# Side-chain swaps in a nanobody against a glyoxalase-like protein

The target is a glyoxalase-like domain-containing protein from Streptomyces.

Target sequence: MDISDDGPELAPEWRDAGHNVCGILRGHGVSAVAELFVRAGWRSDSSSWEGYEVQTRWCRVELDPLDRAETLLNGVVDPGRLDVLASLLSRFGVGFVLELYDESGGLLREVTG

Starting nanobody: EVQLVESGGGLVQAGESLRLSCAASGSSSVFWSVGWYRQPPGKQREGVAAIMRSETTAYAESVKGRFAISKANAKNTVYLQMNSLRPEDTAVYYCKVNFGFDSYWGQGTQVTVSS

The predicted pose of the binder on its target:
């Protein structure tokens, strides 16, 4: 089942930034997770891999299915808004581990819920 | 420029083991996360295992207890140890690495498990 919706695109200051966030989301499959982001006002586009790309002005991530109840997350986030992303996932009822990296690939933060 | 080298596929009998490798070269950066995926004959591509930079792992239910993902940071290489192989594990196996500004897929390596 495909989830697609219009919404805000990533702001220009982050479009040239390298990937700096990854995560494992638990408790929902990839389509359910994408739908939750859309309900929160994020843009969603289907990918050819059976996953989704979801974005808003400060975050753009690919959601890749691993299993029926686990989704992999990779992309770019405004580092100052990692806690906002974590709070959103908590409100979705999604278990998660998020890792934020600096420009050299060093682990800057790890947030769980 | 990132170059991926996949290896370790082949033909084996059910119950045997194989170890797949995915090595990244040509960059001073290390990858943040690696996933292994597979495409069985005539079926859609499916996830197998993933490892994050912290070495947190996740596995598809069909392979838990049989497959193990690991990495050798000094070699910038990720491994998939596949034990107790079954005919339904037959597939082309791909690594996907997240690095820099993009994600890269390997070219795939064939694993064939005969009964």
């Amino acid at each position: 089942m495909d989830i697609s919706d219009d919404g805000p695109e990533l702001a220009p200051e982050w479009r040239d930034a390298g990937h700096n966030v990854c995560g494992i989301l638990r408790g929902h499959g990839v389509s359910a997770v994408a739908e939750l982001f859309v309900r929160a006002g994020w843009r969603s586009d289907s990918s050819s891999w059976e996953g989704y790309e979801v974005q808003t002005r400060w975050c753009r991530v690919e959601l890749d299915p691993l299993d029926r109840a686990e989704t992999l997350l990779n992309g770019v986030v405004d580092p100052g808004r990692l806690d906002v992303l974590a709070s959103l996932l908590s409100r979705f009822g999604v278990g998660f581990v998020l890792e934020l990296y600096d420009e050299s690939g060093g682990l800057l933060r790890e947030v769980t819920g | 420029e990132v170059q991926l080298v996949e290896s370790g596929g082949g033909l084996v009998q059910a119950g045997e083991s194989l170890r797949l490798s995915c090595a990244a070269s040509g960059s001073s950066s290390v990858f943040w996360s690696v996933g292994w995926y597979r495409q069985p004959p005539g079926k859609q591509r499916e996830g197998v295992a993933a490892i994050m930079r912290s070495e947190t792992t996740a596995y598809a239910e069909s392979v838990k207890g049989r497959f193990a993902i690991s990495k050798a940071n000094a070699k910038n290489t990720v491994y998939l140890q596949m034990n107790s192989l079954r005919p339904e594990d037959t597939a082309v196996y791909y690594c996907k690495v997240n690095f820099g500004f993009d994600s890269y897929w390997g070219q795939g390596t064939q694993v064939t498990v005969s009964s």

All structures and effects on binding here are a model's predictions, not measurements.

## CDR1 and the neighbouring loops

The first mutant is S29A (numbered sequentially along the chain), at a CDR1 serine with no stable target contact. The model finds it about as likely to bind as the start, which remains the baseline. Alanine makes no lasting contact either.

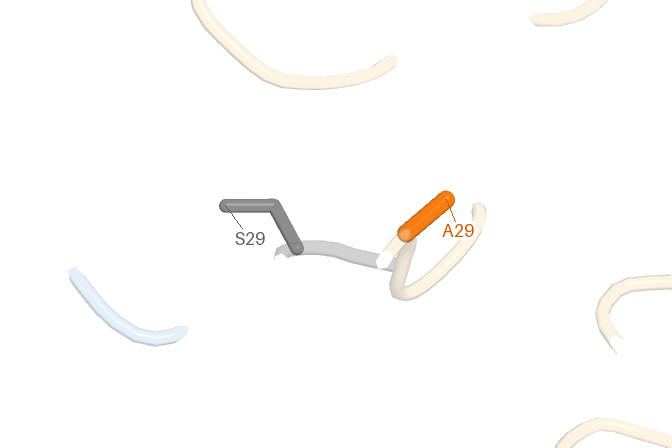
S29A has no target residue near enough to draw; close-ups show old side chains in gray, new ones in orange and target residues in blue. Dashes in these pictures mark polar contacts in a single prediction; the text goes by what most predictions agree on, which may be fewer bonds.

Next come W32Y, A50V, G100V and F101Y. Binder W32 rests on target Y101 and G105, A50 on target L72, and F101 on target D16 to G18, while G100 pairs backbones with target H19. Predicted binding hardly moves. Y32 adds a hydrogen bond to target H19, V50 reaches target I24 and V100 keeps the pairing, but the tyrosine at 101 touches only target G18. Gains and losses may cancel.

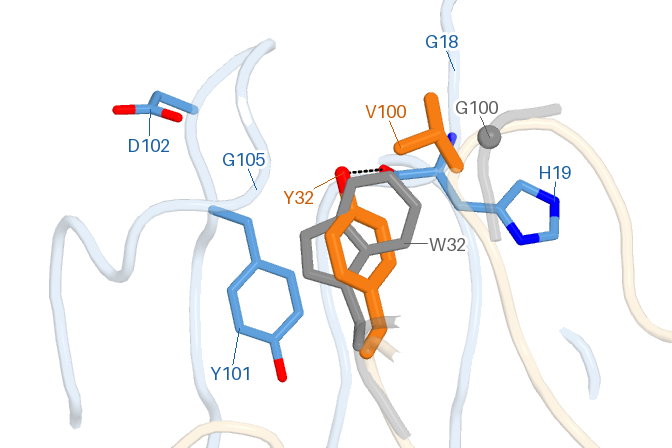
W32Y and G100V beside target G18, H19, Y101 and G105.

In CDR2, R53F, T56I and A58D replace an arginine lying on target Y101 and G105, a threonine grazing the surface, and an alanine on target I24. Binding is about as likely as before, by the model. F53 meets target Y101 and L107, and I56 stays peripheral. D58 forms a salt bridge with target R26, perhaps offset by repulsion from target E70.

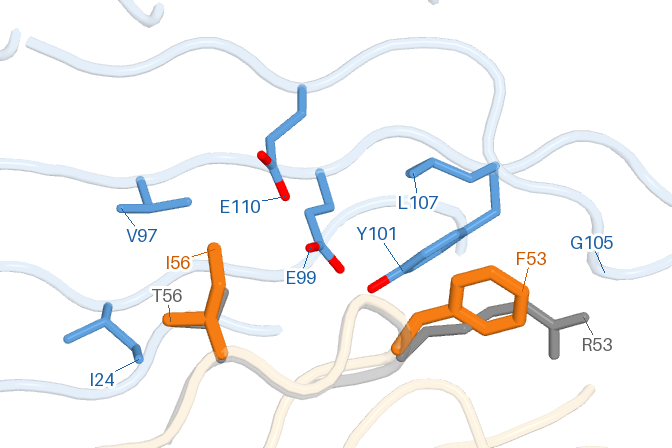
R53F and T56I with target I24, E99, Y101 and L107.

F101D removes a CDR3 ring that covers target D16, A17 and G18. The model sees little difference. Aspartate holds no steady contact, so the ring's packing appears dispensable.

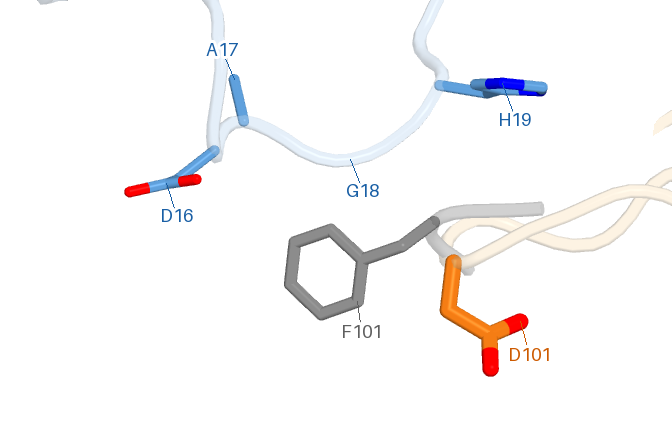
F101D near target D16 to H19.

## CDR2 on the strands, CDR3 by target H19

M52L and R53M alter the methionine over target C22, G23, I24 and E99, and the arginine on target Y101 and G105. This mutant is more likely to bind, by the model, and becomes the baseline. L52 keeps most of that patch, and M53 keeps its packing while gaining a backbone hydrogen bond to target E99. Binder W32 gains one to target Y101. Less flexible, uncharged side chains may seat the loop better, though neither swap is tested alone.

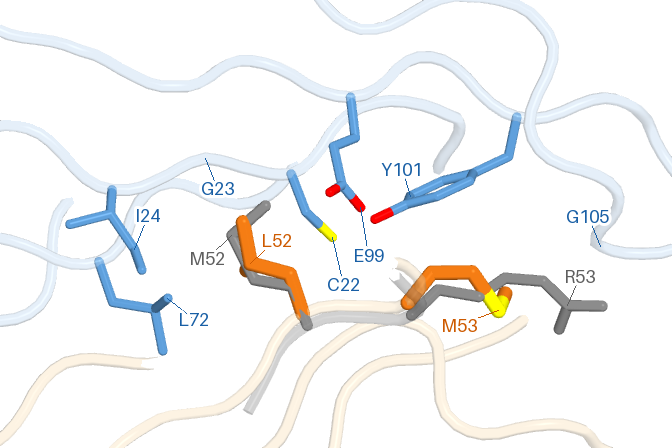
M52L and R53M against target C22, I24, E99 and Y101.

S33T, G35R, A58P and N98K follow. Binder S33 and N98 both meet target N74, A58 touches target I24, and G35 has no regular partner. The model rates binding far less likely and cannot place the binder reliably, so no new contacts can be read. Long cationic side chains might crowd the interface, or proline might distort the strand.

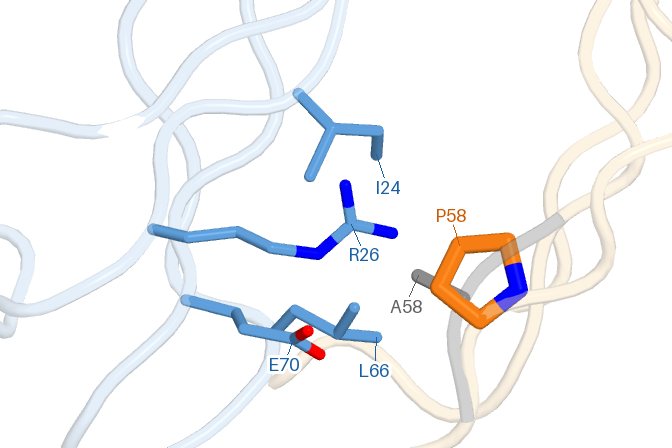
A58P with target I24, R26, L66 and E70.

Another mutant combines A58P with L52A, S54K and G100N. Binder L52 and A58 both lie on target I24, S54 hydrogen-bonds to target E99, and G100 to target H19. Predicted chances of binding fall sharply, again without a trustworthy pose. Lost leucine packing is a plausible cause, as is the proline shared with the previous mutant, but neither is isolated.

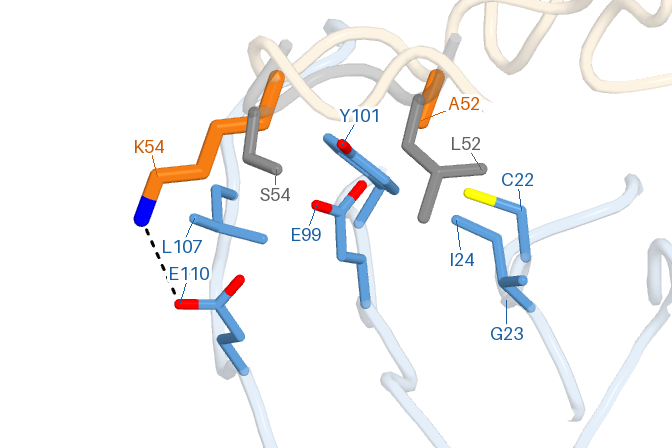
S54K and L52A with target C22, I24, E99 and E110.

G100Y puts a ring on the glycine paired with target H19. It comes out neither more nor less likely to bind in the model. Tyrosine adds packing against target G18, H19 and E103 and preserves the backbone bond, suggesting room for bulk but little reward.

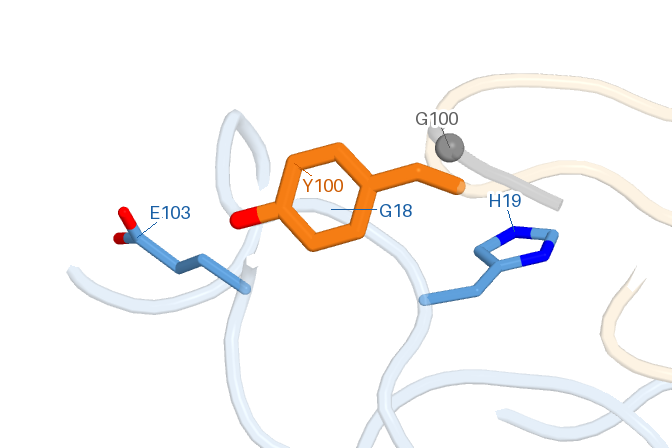
G100Y beside target G18, H19 and E103.

S54H replaces a serine that bonds to target E99 through both backbone and hydroxyl. The prediction holds level. Histidine loses the side-chain bond but reaches target Y101, G105 and L107, which may compensate.

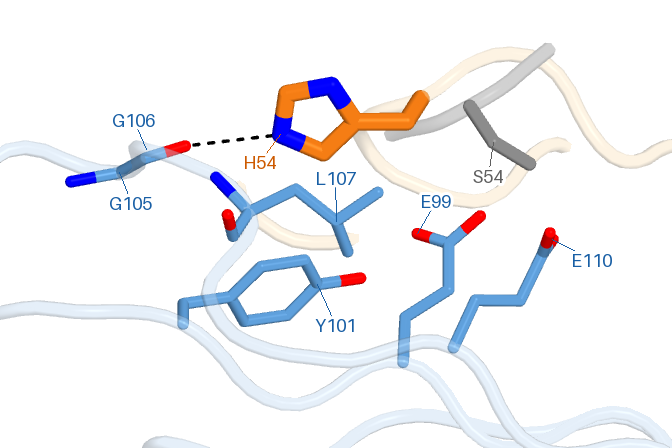
S54H among target E99, Y101, G105 and L107.

T56P changes a residue that only brushes target I24, R26, V97, E99 and E110. By the model, binding becomes more likely, and the swap joins the baseline. Proline settles on target V97, and the backbone of binder T57 now bonds to target R26. The ring probably supplies a nonpolar contact while steadying its neighbour.

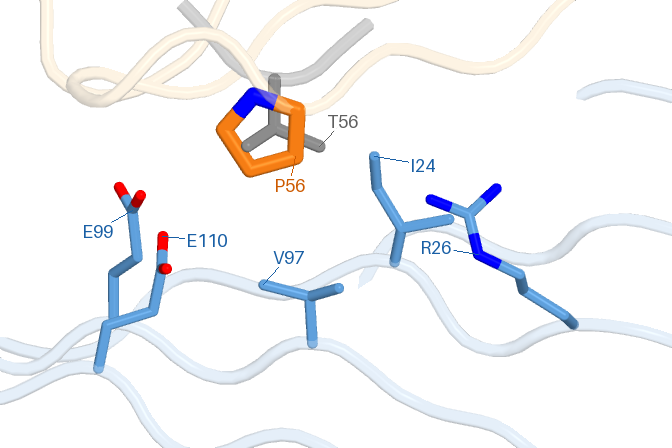
T56P with target I24, R26, V97 and E99.

## Around target C22, N74 and the S104 loop

V30N, N98V and D102G involve just one contacting residue, binder N98, which leans on target N74. The model judges this mutant more likely to bind, so all three swaps carry forward. V98 touches target C22 as well as N74, although binder S33 loses its bond to the latter. Valine may suit the nonpolar cysteine, but N30 and G102, still without steady contacts, could contribute through loop shape.

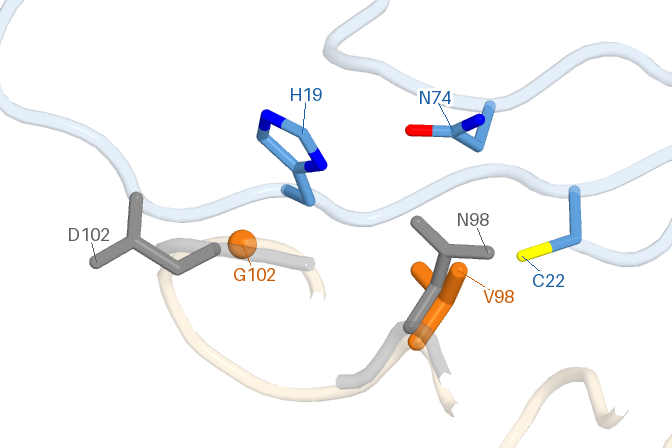
N98V and D102G with target H19, C22 and N74.

S29A, W32I, M53G and G100P arrive together. Binder S29 is unengaged, W32 spans target H19, N20, Y101 and G105, M53 lies on target Y101 and L107, and G100 now only skims target H19. The modelled likelihood of binding rises, making this the baseline. I32 fits against target H19, C22 and Y101, and the G53 backbone bonds to that tyrosine. P100 pairs backbones with target H19 and touches target E103 and G105. A29 meets target S104, whose backbone pairs with binder N30.

Smaller residues at 32 and 53 may let the loops approach more closely. S29A alone was neutral earlier, so any benefit from it presumably depends on the other changes.

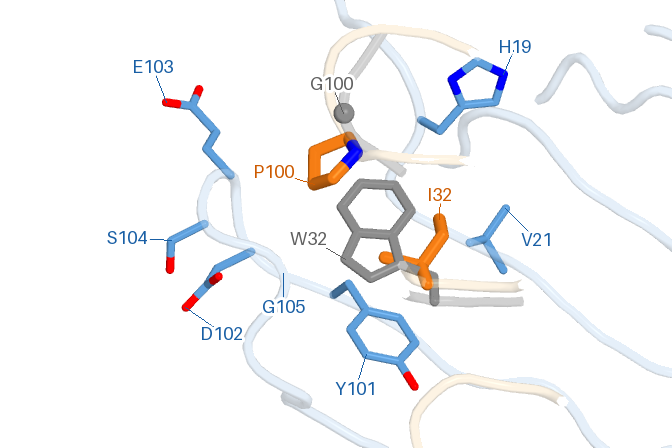
W32I and G100P with target H19, Y101, E103 and G105.

## Across the target's strands

I32F, L52Y and V98T change the aliphatic residues that sit around target C22 and Y101, target I24 and E99, and target H19 and N74, respectively. The result is far less likely to bind, by the model. F32 and T98 keep their partners, but Y52 leaves target C22, V97 and E99, and CDR1 loses target S104. The rings may be too large for the closer fit.

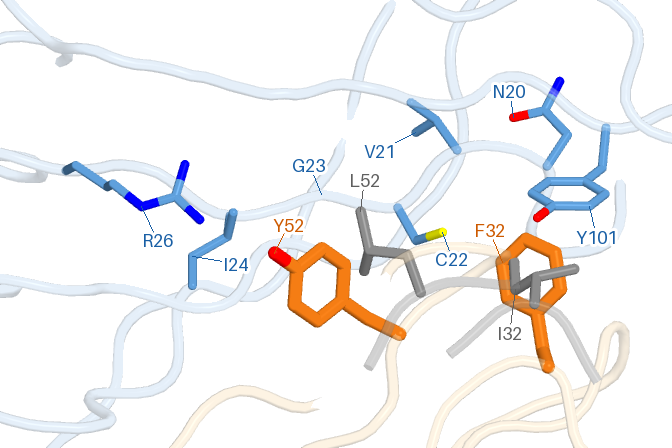
L52Y and I32F with target C22, G23, I24 and Y101.

With S33Y, P56Y and Y59T, the residues replaced are a serine bonded to target N74, a proline on target V97 and E99, and a tyrosine whose backbone bonds to target E70. The model considers binding less likely. Y33 packs against target C22 and L72 without the serine's bond, Y56 covers target I24 and V97, and T59 hardly engages. Binder T57 also loses target R26, so the new packing seems not to repay the lost hydrogen bonds.

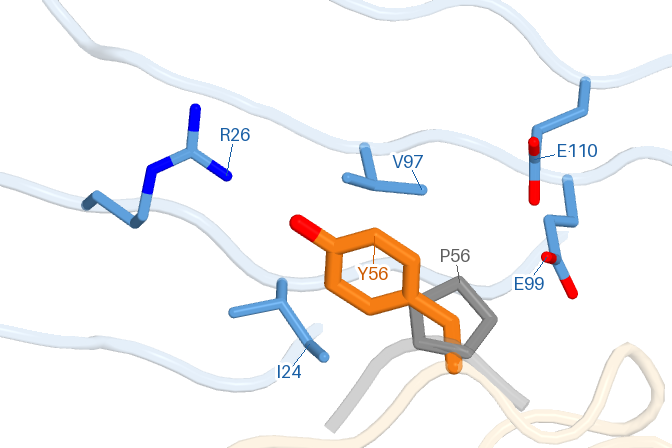
P56Y near target I24, R26, V97 and E99.

A29N, S54I and K96R act on the alanine touching target S104, the serine now bonded to target E99, Y101 and E110, and the lysine salt-bridged to target E62 and D64. Binding becomes much less likely in the prediction. Arginine keeps the bridges, but isoleucine's side chain cannot hydrogen-bond to the glutamates, and CDR1 slips from target S104. Histidine was tolerated at 54 on an earlier baseline, so the missing hydroxyl may be only part of the cause.

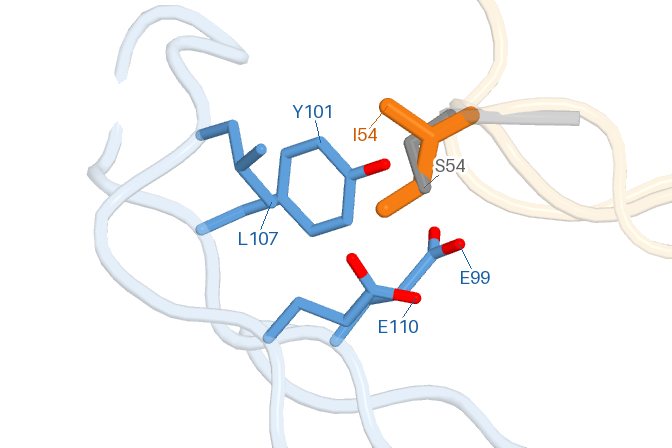
S54I among target E99, Y101, L107 and E110.

P56Y, A58Y, Y59I and V98S replace residues contacting target V97, I24, E70 and N74, respectively. This mutant is less likely to bind than the baseline, according to the model. Y56 bonds to target R26 and Y58 to target D67, yet I59 disengages and S98 scarcely reaches target N74. Both mutants containing P56Y lose binder T57's backbone bond, which fits the idea that proline positions it.

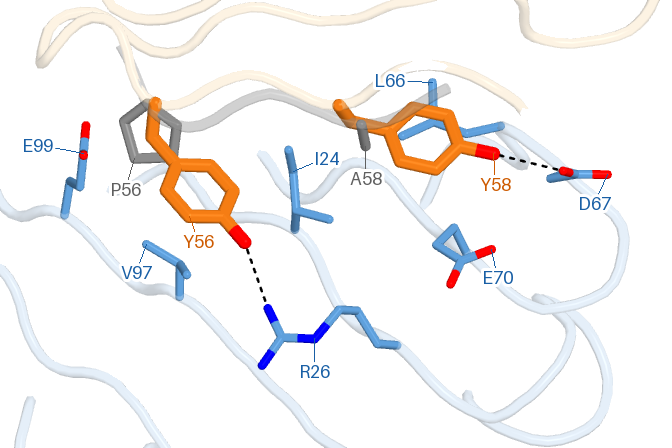
P56Y and A58Y with target R26, L66, D67 and V97.

## What this target wants

The best design carries S29A, V30N, W32I, M52L, R53G, T56P, N98V, G100P and D102G. By the model, it is far more likely to bind than the start, and its interface is confidently predicted.

Final nanobody: EVQLVESGGGLVQAGESLRLSCAASGSSANFISVGWYRQPPGKQREGVAAILGSEPTAYAESVKGRFAISKANAKNTVYLQMNSLRPEDTAVYYCKVVFPFGSYWGQGTQVTVSS

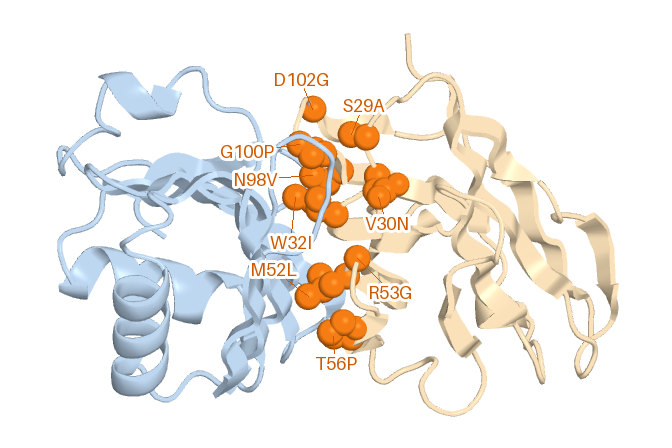
The final complex, with the target pale blue, the binder pale orange and side chains that differ from the start as orange spheres.

The predictions favor compact nonpolar side chains over the target's strands: binder I32 by target C22 and Y101, L52 across target C22 to I24, P56 on target V97, and V98 by target H19 and N74. Of these, only P56 has its benefit shown by a lone swap.

They also favor loops that make backbone hydrogen bonds, from binder N30, G53, T57 and P100 to target S104, Y101, R26 and H19, respectively. Small polar S33 and S54 serve target N74 and the E99/E110 pair, and cationic K96 faces target E62 and D64. Framework R45 and W105 rest on target W49.

Extra bulk at binder position 100 earns no predicted gain, and the ring at 101 looks optional. Combinations that put new aromatic rings at 32, 33, 52 or 56 of the final binder are disfavored, as were the earlier ones with proline at 58.